# Designing a minibinder against PafB

Our target is the protein PafB from Mycobacteriales.

Target sequence: MTPIGPAGATTVPAGVDLRSIVAQKVTEVPTGEQATVWVAEGRATALRRAGRSAGPRQLGGRDGEVIELEIRSSDRLAREITGYGADAIVLQPGSLRDDVLARLRAQAGALA

Starting binder sequence: MSEKQRRMIRLFIATFANYNPELLAVGDYLSKSKSLKELVKRAKEFAKNDPELKKIVKERKRYMRKEFKEDFKKELN

Every structure here, and every gain, loss or tie, comes from computation rather than measurement.

## Asn18Ile/Lys55Leu/Glu59Pro

Our first mutant is Asn18Ile/Lys55Leu/Glu59Pro, and its predicted binding is sharply reduced. In the parent, here the starting design, Asn18 on helix 1 lies against the target's Val100, Leu101 and Leu104. On helix 4, Lys55 grazes the target's Arg105, and Glu59 forms a salt bridge with it.

The mutant cannot be placed reliably on the target, so we have no new contacts to inspect. Proline removes the negative charge and tends to disrupt helices, which makes it a suspect, but any of the edits could contribute. We keep the parent.

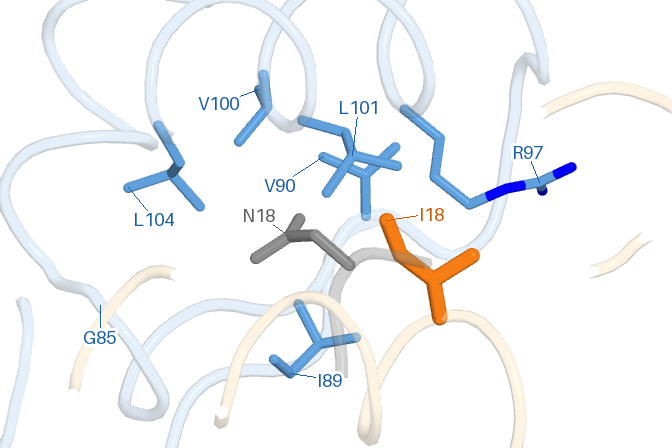
Asn18Ile near the target's Ile89, Val90, Val100, Leu101 and Leu104, with the old side chain gray, the new one orange and target residues blue. Each close-up shows one of several predicted models, with close polar atoms joined by dashes; the discussion ignores those that don't recur across predictions.

## Lys69Pro

With Lys69Pro, predicted binding is improved. Position 69 sits in a binder loop, and neither side chain makes lasting contact with the target, so the contacts offer no explanation. Proline restricts the backbone and may steady the loop, but that is an inference. This mutant becomes the parent.

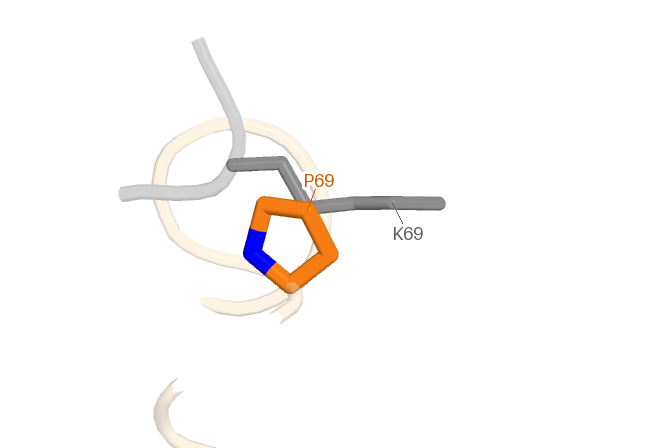
Lys69Pro, with no target residue near enough to be drawn.

## Asn18Gln/Arg60Phe

The calculation favors Asn18Gln/Arg60Phe. Look first at position 18. Glutamine keeps asparagine's amide but carries it one carbon farther out, and it hydrogen-bonds to the backbone of the target's strand residues Ala88 and Val90. It still packs against Val100 and Leu101, gives up Leu104, and adds Ile89, Val90 and Arg97. The extra reach plausibly lets it find polar partners within a largely hydrophobic patch.

On helix 4, Phe60 rests on the target's Ala108, as the arginine did. Elsewhere, the binder's Lys4 and Met8 gain contact with the target's Leu111, and Met8 with Ala108, while the binder's Pro21 leaves Arg97. We cannot divide the credit between the edits, and we carry both forward.

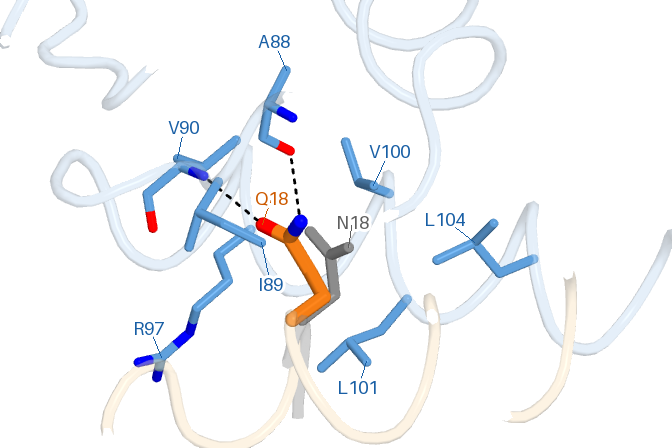
Asn18Gln among the target's Ala88, Ile89, Val90, Arg97, Val100, Leu101 and Leu104.

## Arg7Lys/Lys58Glu/Glu75Asp

Arg7Lys/Lys58Glu/Glu75Asp leaves predicted binding essentially unchanged. On helix 1, Lys7 lies against the target's Leu111 just as arginine did, presumably through the hydrocarbon stretch that both possess. Position 58 on helix 4 and position 75 in a loop have no persistent target partner before or after, which may be why even a charge reversal passes unnoticed. The parent stays.

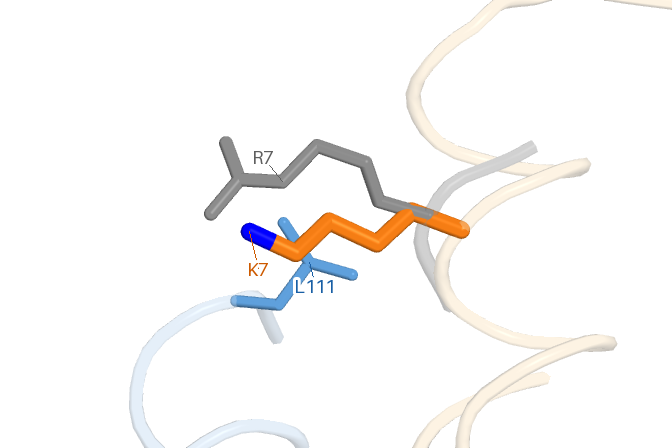
Arg7Lys beside the target's Leu111.

## Lys4Phe/Glu52Pro

Next comes Lys4Phe/Glu52Pro, which is predicted to be very harmful. Phe4, early in helix 1, keeps lysine's contact with the target's Leu111. Pro52, however, loses the salt bridge that glutamate made from helix 4 to the target's Arg105. The binder's Gln18 also shifts, trading Val90 and Leu101 for Leu104.

A lost charge pair and a proline in a helix could explain the drop, though the aromatic ring at position 4 may share the blame. We take neither edit.

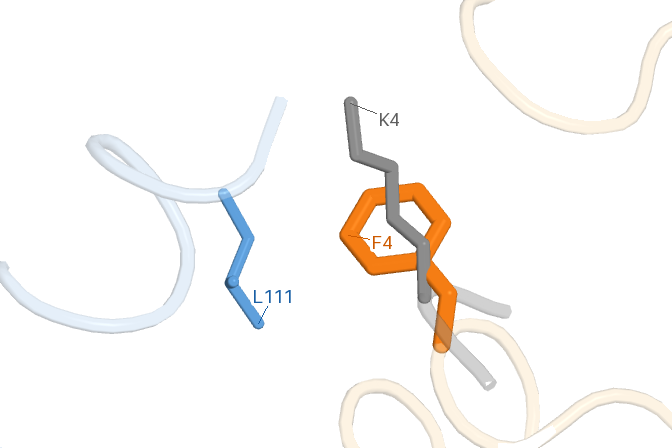
Lys4Phe next to the target's Leu111.

## Arg7Ile/Glu22Tyr

The pair Arg7Ile/Glu22Tyr is predicted to be harmless, with no clear benefit. Ile7 retains the packing on the target's Leu111, so this contact appears not to need a positive charge. Position 22, on helix 2, holds no stable contact with the target as either glutamate or tyrosine. We continue with the same parent.

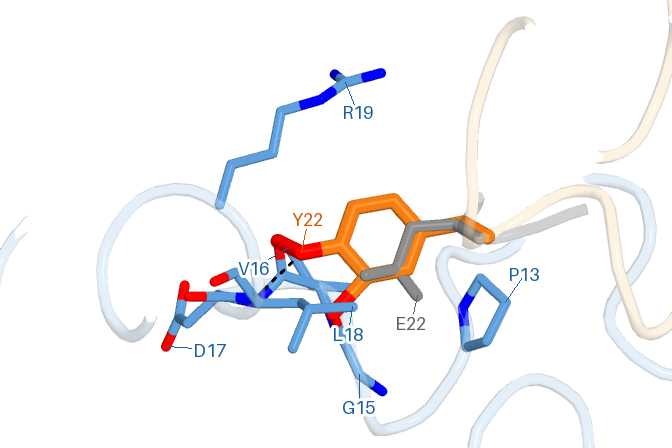
Glu22Tyr, with the old binder laid onto the new pose, near the target's Pro13, Gly15, Val16, Asp17, Leu18 and Arg19.

## Met8Ile/Ala25Thr/Glu59Tyr

Met8Ile/Ala25Thr/Glu59Tyr is strongly disfavored by the calculation. The parent's Met8 stretches from helix 1 across the target's Ala108, Leu111 and Ala112, whereas the shorter, branched isoleucine only brushes Leu111. Thr25, on helix 2, sits more firmly on the target's Gly60 than alanine did. Tyr59 packs against the target's Arg105 and hydrogen-bonds to its backbone, but the salt bridge is gone.

The binder's Gln18 also loses its packing on Val90 and Arg97, and its Ile56 loses Arg105. The new contacts apparently fail to make up for the lost reach and charge, and the parent stands.

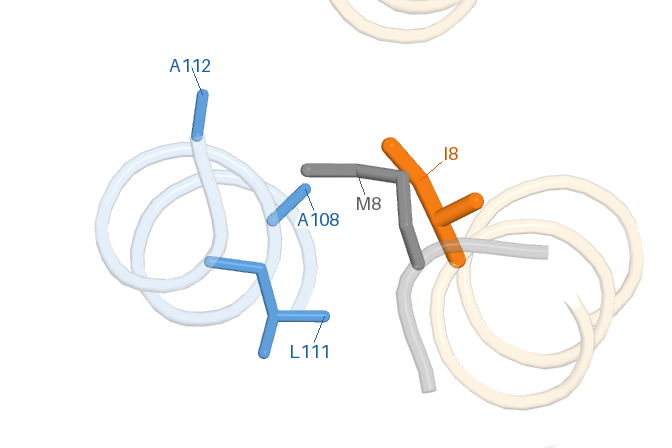
Met8Ile facing the target's Ala108, Leu111 and Ala112.

## Ala14Leu

Predicted binding falls steeply with Ala14Leu, and here we can attribute the result to a single edit. Ala14, on helix 1, nestles against the target's Gly85 and Leu104. Leucine touches Gly85 and Ala86 but no longer Leu104, and the binder's Gln18 slips off Arg97. The likely lesson is that the helix passes very close to this target loop, leaving little room beyond a methyl group. We keep alanine.

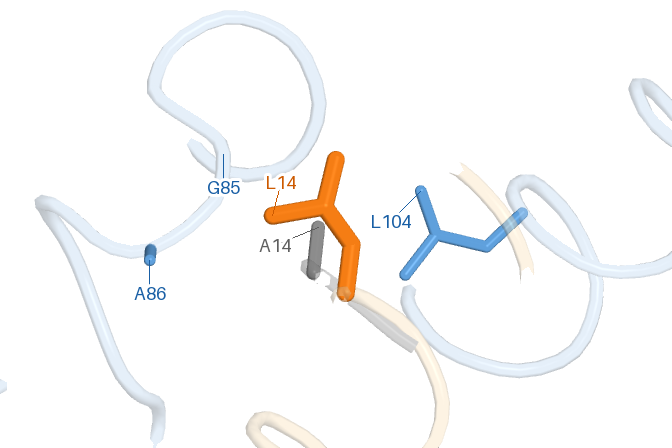
Ala14Leu against the target's Gly85, Ala86 and Leu104.

## Arg7Phe/Ala14Tyr/Tyr63Gln

The calculation also weighs heavily against Arg7Phe/Ala14Tyr/Tyr63Gln. In the parent, Arg7 meets the target's Leu111, Ala14 meets Gly85 and Leu104, and Tyr63 on helix 4 covers Ala108, Gly109 and Ala112. The mutant yields no trustworthy binding arrangement. Crowding by Tyr14 would fit what we saw with leucine, although we cannot separate it from the other edits. None is retained.

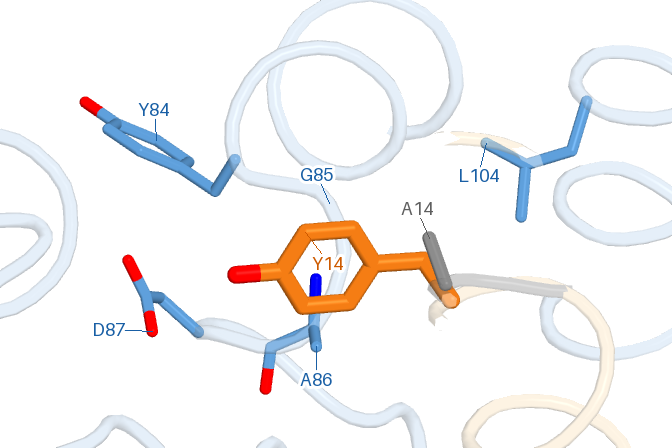
Ala14Tyr, with the mutant laid onto the parent's pose, near the target's Tyr84, Gly85, Ala86, Asp87 and Leu104.

## Tyr19Met/Tyr63Pro

For Tyr19Met/Tyr63Pro, predicted binding is greatly reduced. Met19, on helix 1, preserves tyrosine's contact with the target's Leu101. Pro63 only skims Ala108 and Ala112, where the tyrosine ring had covered both along with Gly109. The binder's Gln18 again loses packing on Val90 and Arg97, and its Lys55 approaches the similarly charged Arg105.

Small target residues offer a flat surface that should suit a ring, so losing that ring while putting proline into helix 4 is a plausible cause. The parent remains.

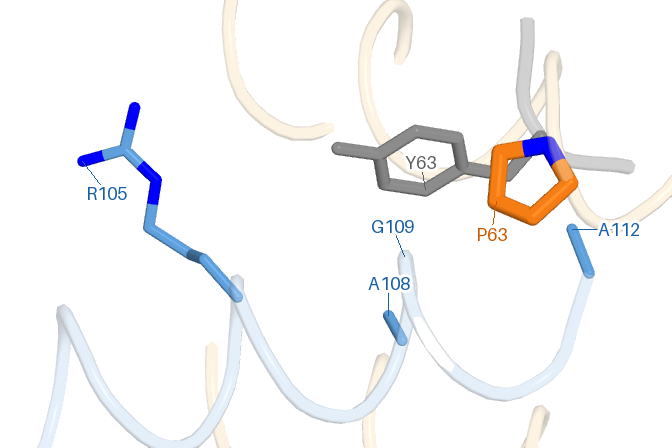
Tyr63Pro opposite the target's Arg105, Ala108, Gly109 and Ala112.

## Lys54Arg/Val57Thr/Glu67Phe

Now consider Lys54Arg/Val57Thr/Glu67Phe, which is predicted to be helpful. All these edits lie on helix 4, but only position 67 consistently touches the target. Glutamate rested on the target's Ala112, while phenylalanine settles onto Gly109 and Leu111, a nonpolar surface better suited to a ring than to a charge.

The binder's Phe68 now reaches Leu111 too, and its Glu59 adds packing on Arg105. In exchange, its Met8 and Tyr63 leave Ala112, and its Lys55 comes near the positive Arg105. Phe67 is the most visible explanation, but it is not tested alone. The whole set enters the new parent.

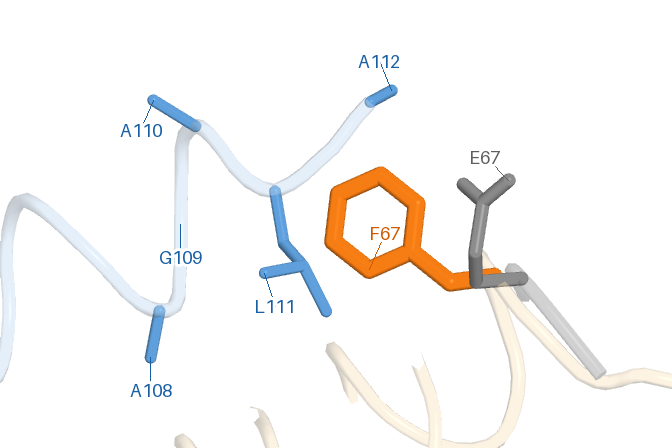
Glu67Phe beside the target's Ala108, Gly109, Ala110, Leu111 and Ala112.

## Tyr19Met/Glu59Lys/Phe60Asn

Tyr19Met/Glu59Lys/Phe60Asn brings a large reduction in predicted binding. Met19 packs on the target's Leu101, which tyrosine only grazes in this parent. But Lys59 replaces the salt bridge to the target's Arg105 with a positive charge right beside it. And where Phe60 lay across Arg105 and Ala108, the small, polar asparagine hardly reaches Arg105. Repulsion and lost packing probably outweigh any gain at position 19, so we leave the parent as it is.

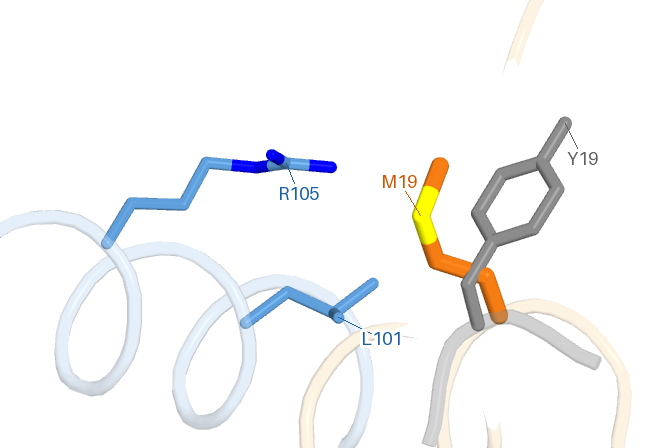
Tyr19Met near the target's Leu101 and Arg105.

## Lys4Trp

On its own, Lys4Trp is predicted to do substantial harm. Lysine lightly touches the target's Leu111 and Ala112, and tryptophan packs properly on Leu111, which might look like progress. Yet although the binder's Tyr63 regains Ala112, its Ala25 leaves Gly60, its Phe67 leaves Gly109, and its Glu59 stops packing on Arg105.

A bulky ring at this edge may shift the whole binder, an idea that also fits the earlier mutant containing Phe4. We keep lysine.

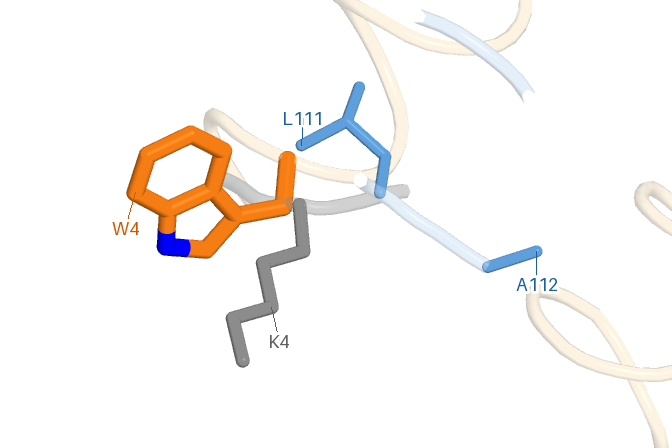
Lys4Trp alongside the target's Leu111 and Ala112.

## Leu24Phe

Leu24Phe is heavily disfavored by the calculation. From helix 2, leucine fits against Trp38, Leu59 and Arg62 on the target's strands. Phenylalanine loses these partners and makes only glancing contact with the target's Gly60. Farther away, the binder's Phe67 and Phe68 lose Gly109 and Leu111, respectively. Both side chains are hydrophobic, so shape is probably the issue, with the larger, flat ring unable to sit where leucine does. Leucine stays.

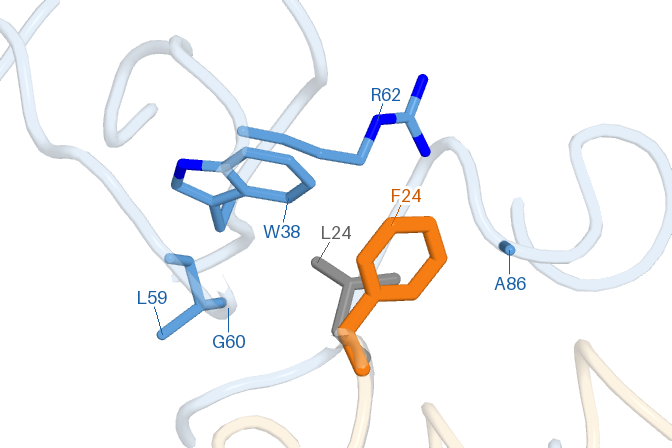
Leu24Phe among the target's Trp38, Leu59, Gly60, Arg62 and Ala86.

## Ile56His/Tyr63Asn

When we turn to Ile56His/Tyr63Asn, predicted binding drops a long way. His56, on helix 4, still packs against the target's Arg105, as isoleucine did. Asn63 scarcely touches Ala108 and Gly109, which tyrosine covered, and on helix 1 the binder's Ala14, Thr15 and Gln18 lose packing on Ala86, Arg105 and Val90, respectively.

Every replacement of Tyr63 has come in a strongly disfavored mutant. That suggests the ring matters, although other edits always accompany its loss. We retain the parent.

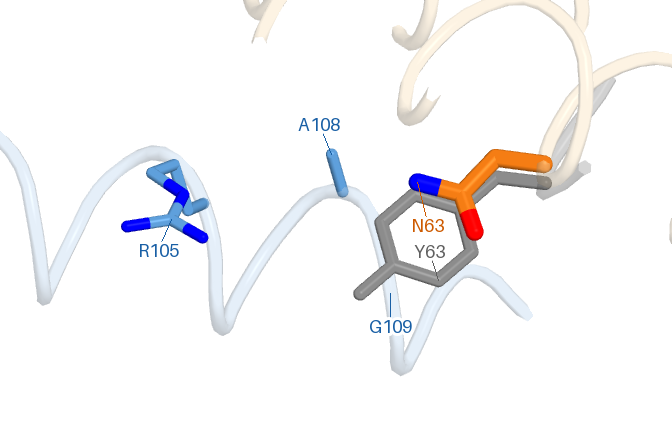
Tyr63Asn facing the target's Arg105, Ala108 and Gly109.

## Ala14Leu

In the current parent, Ala14Leu is again predicted to be very harmful. Alanine here touches the target's Gly85, Ala86 and Leu104, while with leucine no dependable placement emerges at all. The same outcome in different parents strengthens the inference that this space is tight, and alanine remains.

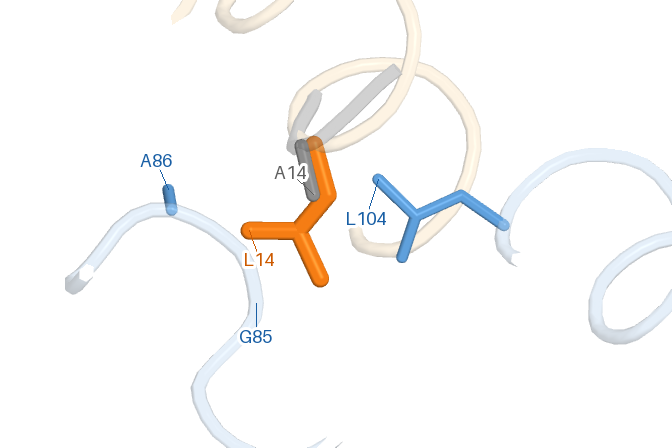
Ala14Leu with the target's Gly85, Ala86 and Leu104.

## The resulting design

The best design overall carries Asn18Gln/Lys54Arg/Val57Thr/Arg60Phe/Glu67Phe/Lys69Pro. Its predicted binding is greatly improved over the start, and its interface is modelled with confidence.

Final binder sequence: MSEKQRRMIRLFIATFAQYNPELLAVGDYLSKSKSLKELVKRAKEFAKNDPELRKITKEFKRYMRKFFPEDFKKELN

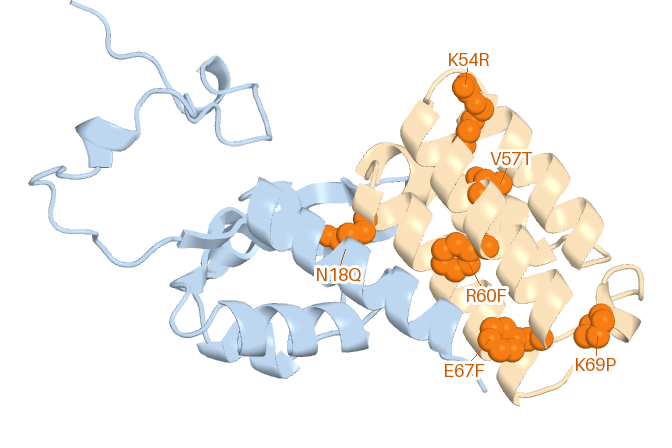
The whole final complex, with the target pale blue, the binder pale orange and the side chains that differ from the start shown as orange spheres.

## What PafB wants from a binder

On helix 1, the predictions favor a small alanine at position 14, against the target's Gly85, Ala86 and Leu104, and glutamine at 18, reaching the backbone of Ala88 and Val90. They also favor designs with a long, flexible methionine at 8, over the target's Ala108 and Leu111, while position 7 tolerates arginine, lysine or isoleucine. On helix 2, leucine at 24 suits the target's Trp38, Leu59 and Arg62.

On helix 4, the favored designs flank the target's Arg105 with glutamates at 52 and 59 and pack Ile56 against it. Aromatic rings at 60, 63 and 67, joined by Phe68, cover the target surface from Arg105 to Leu111. Much of this evidence comes from combined edits, so the individual contributions remain uncertain.

Finally, the predictions argue against extra bulk at binder positions 4, 14 and 24, and against mutants that give up the salt bridges to Arg105 or the ring at 63. Proline is favored in the loop at 69, but every mutant that places one in helix 4 is strongly disfavored.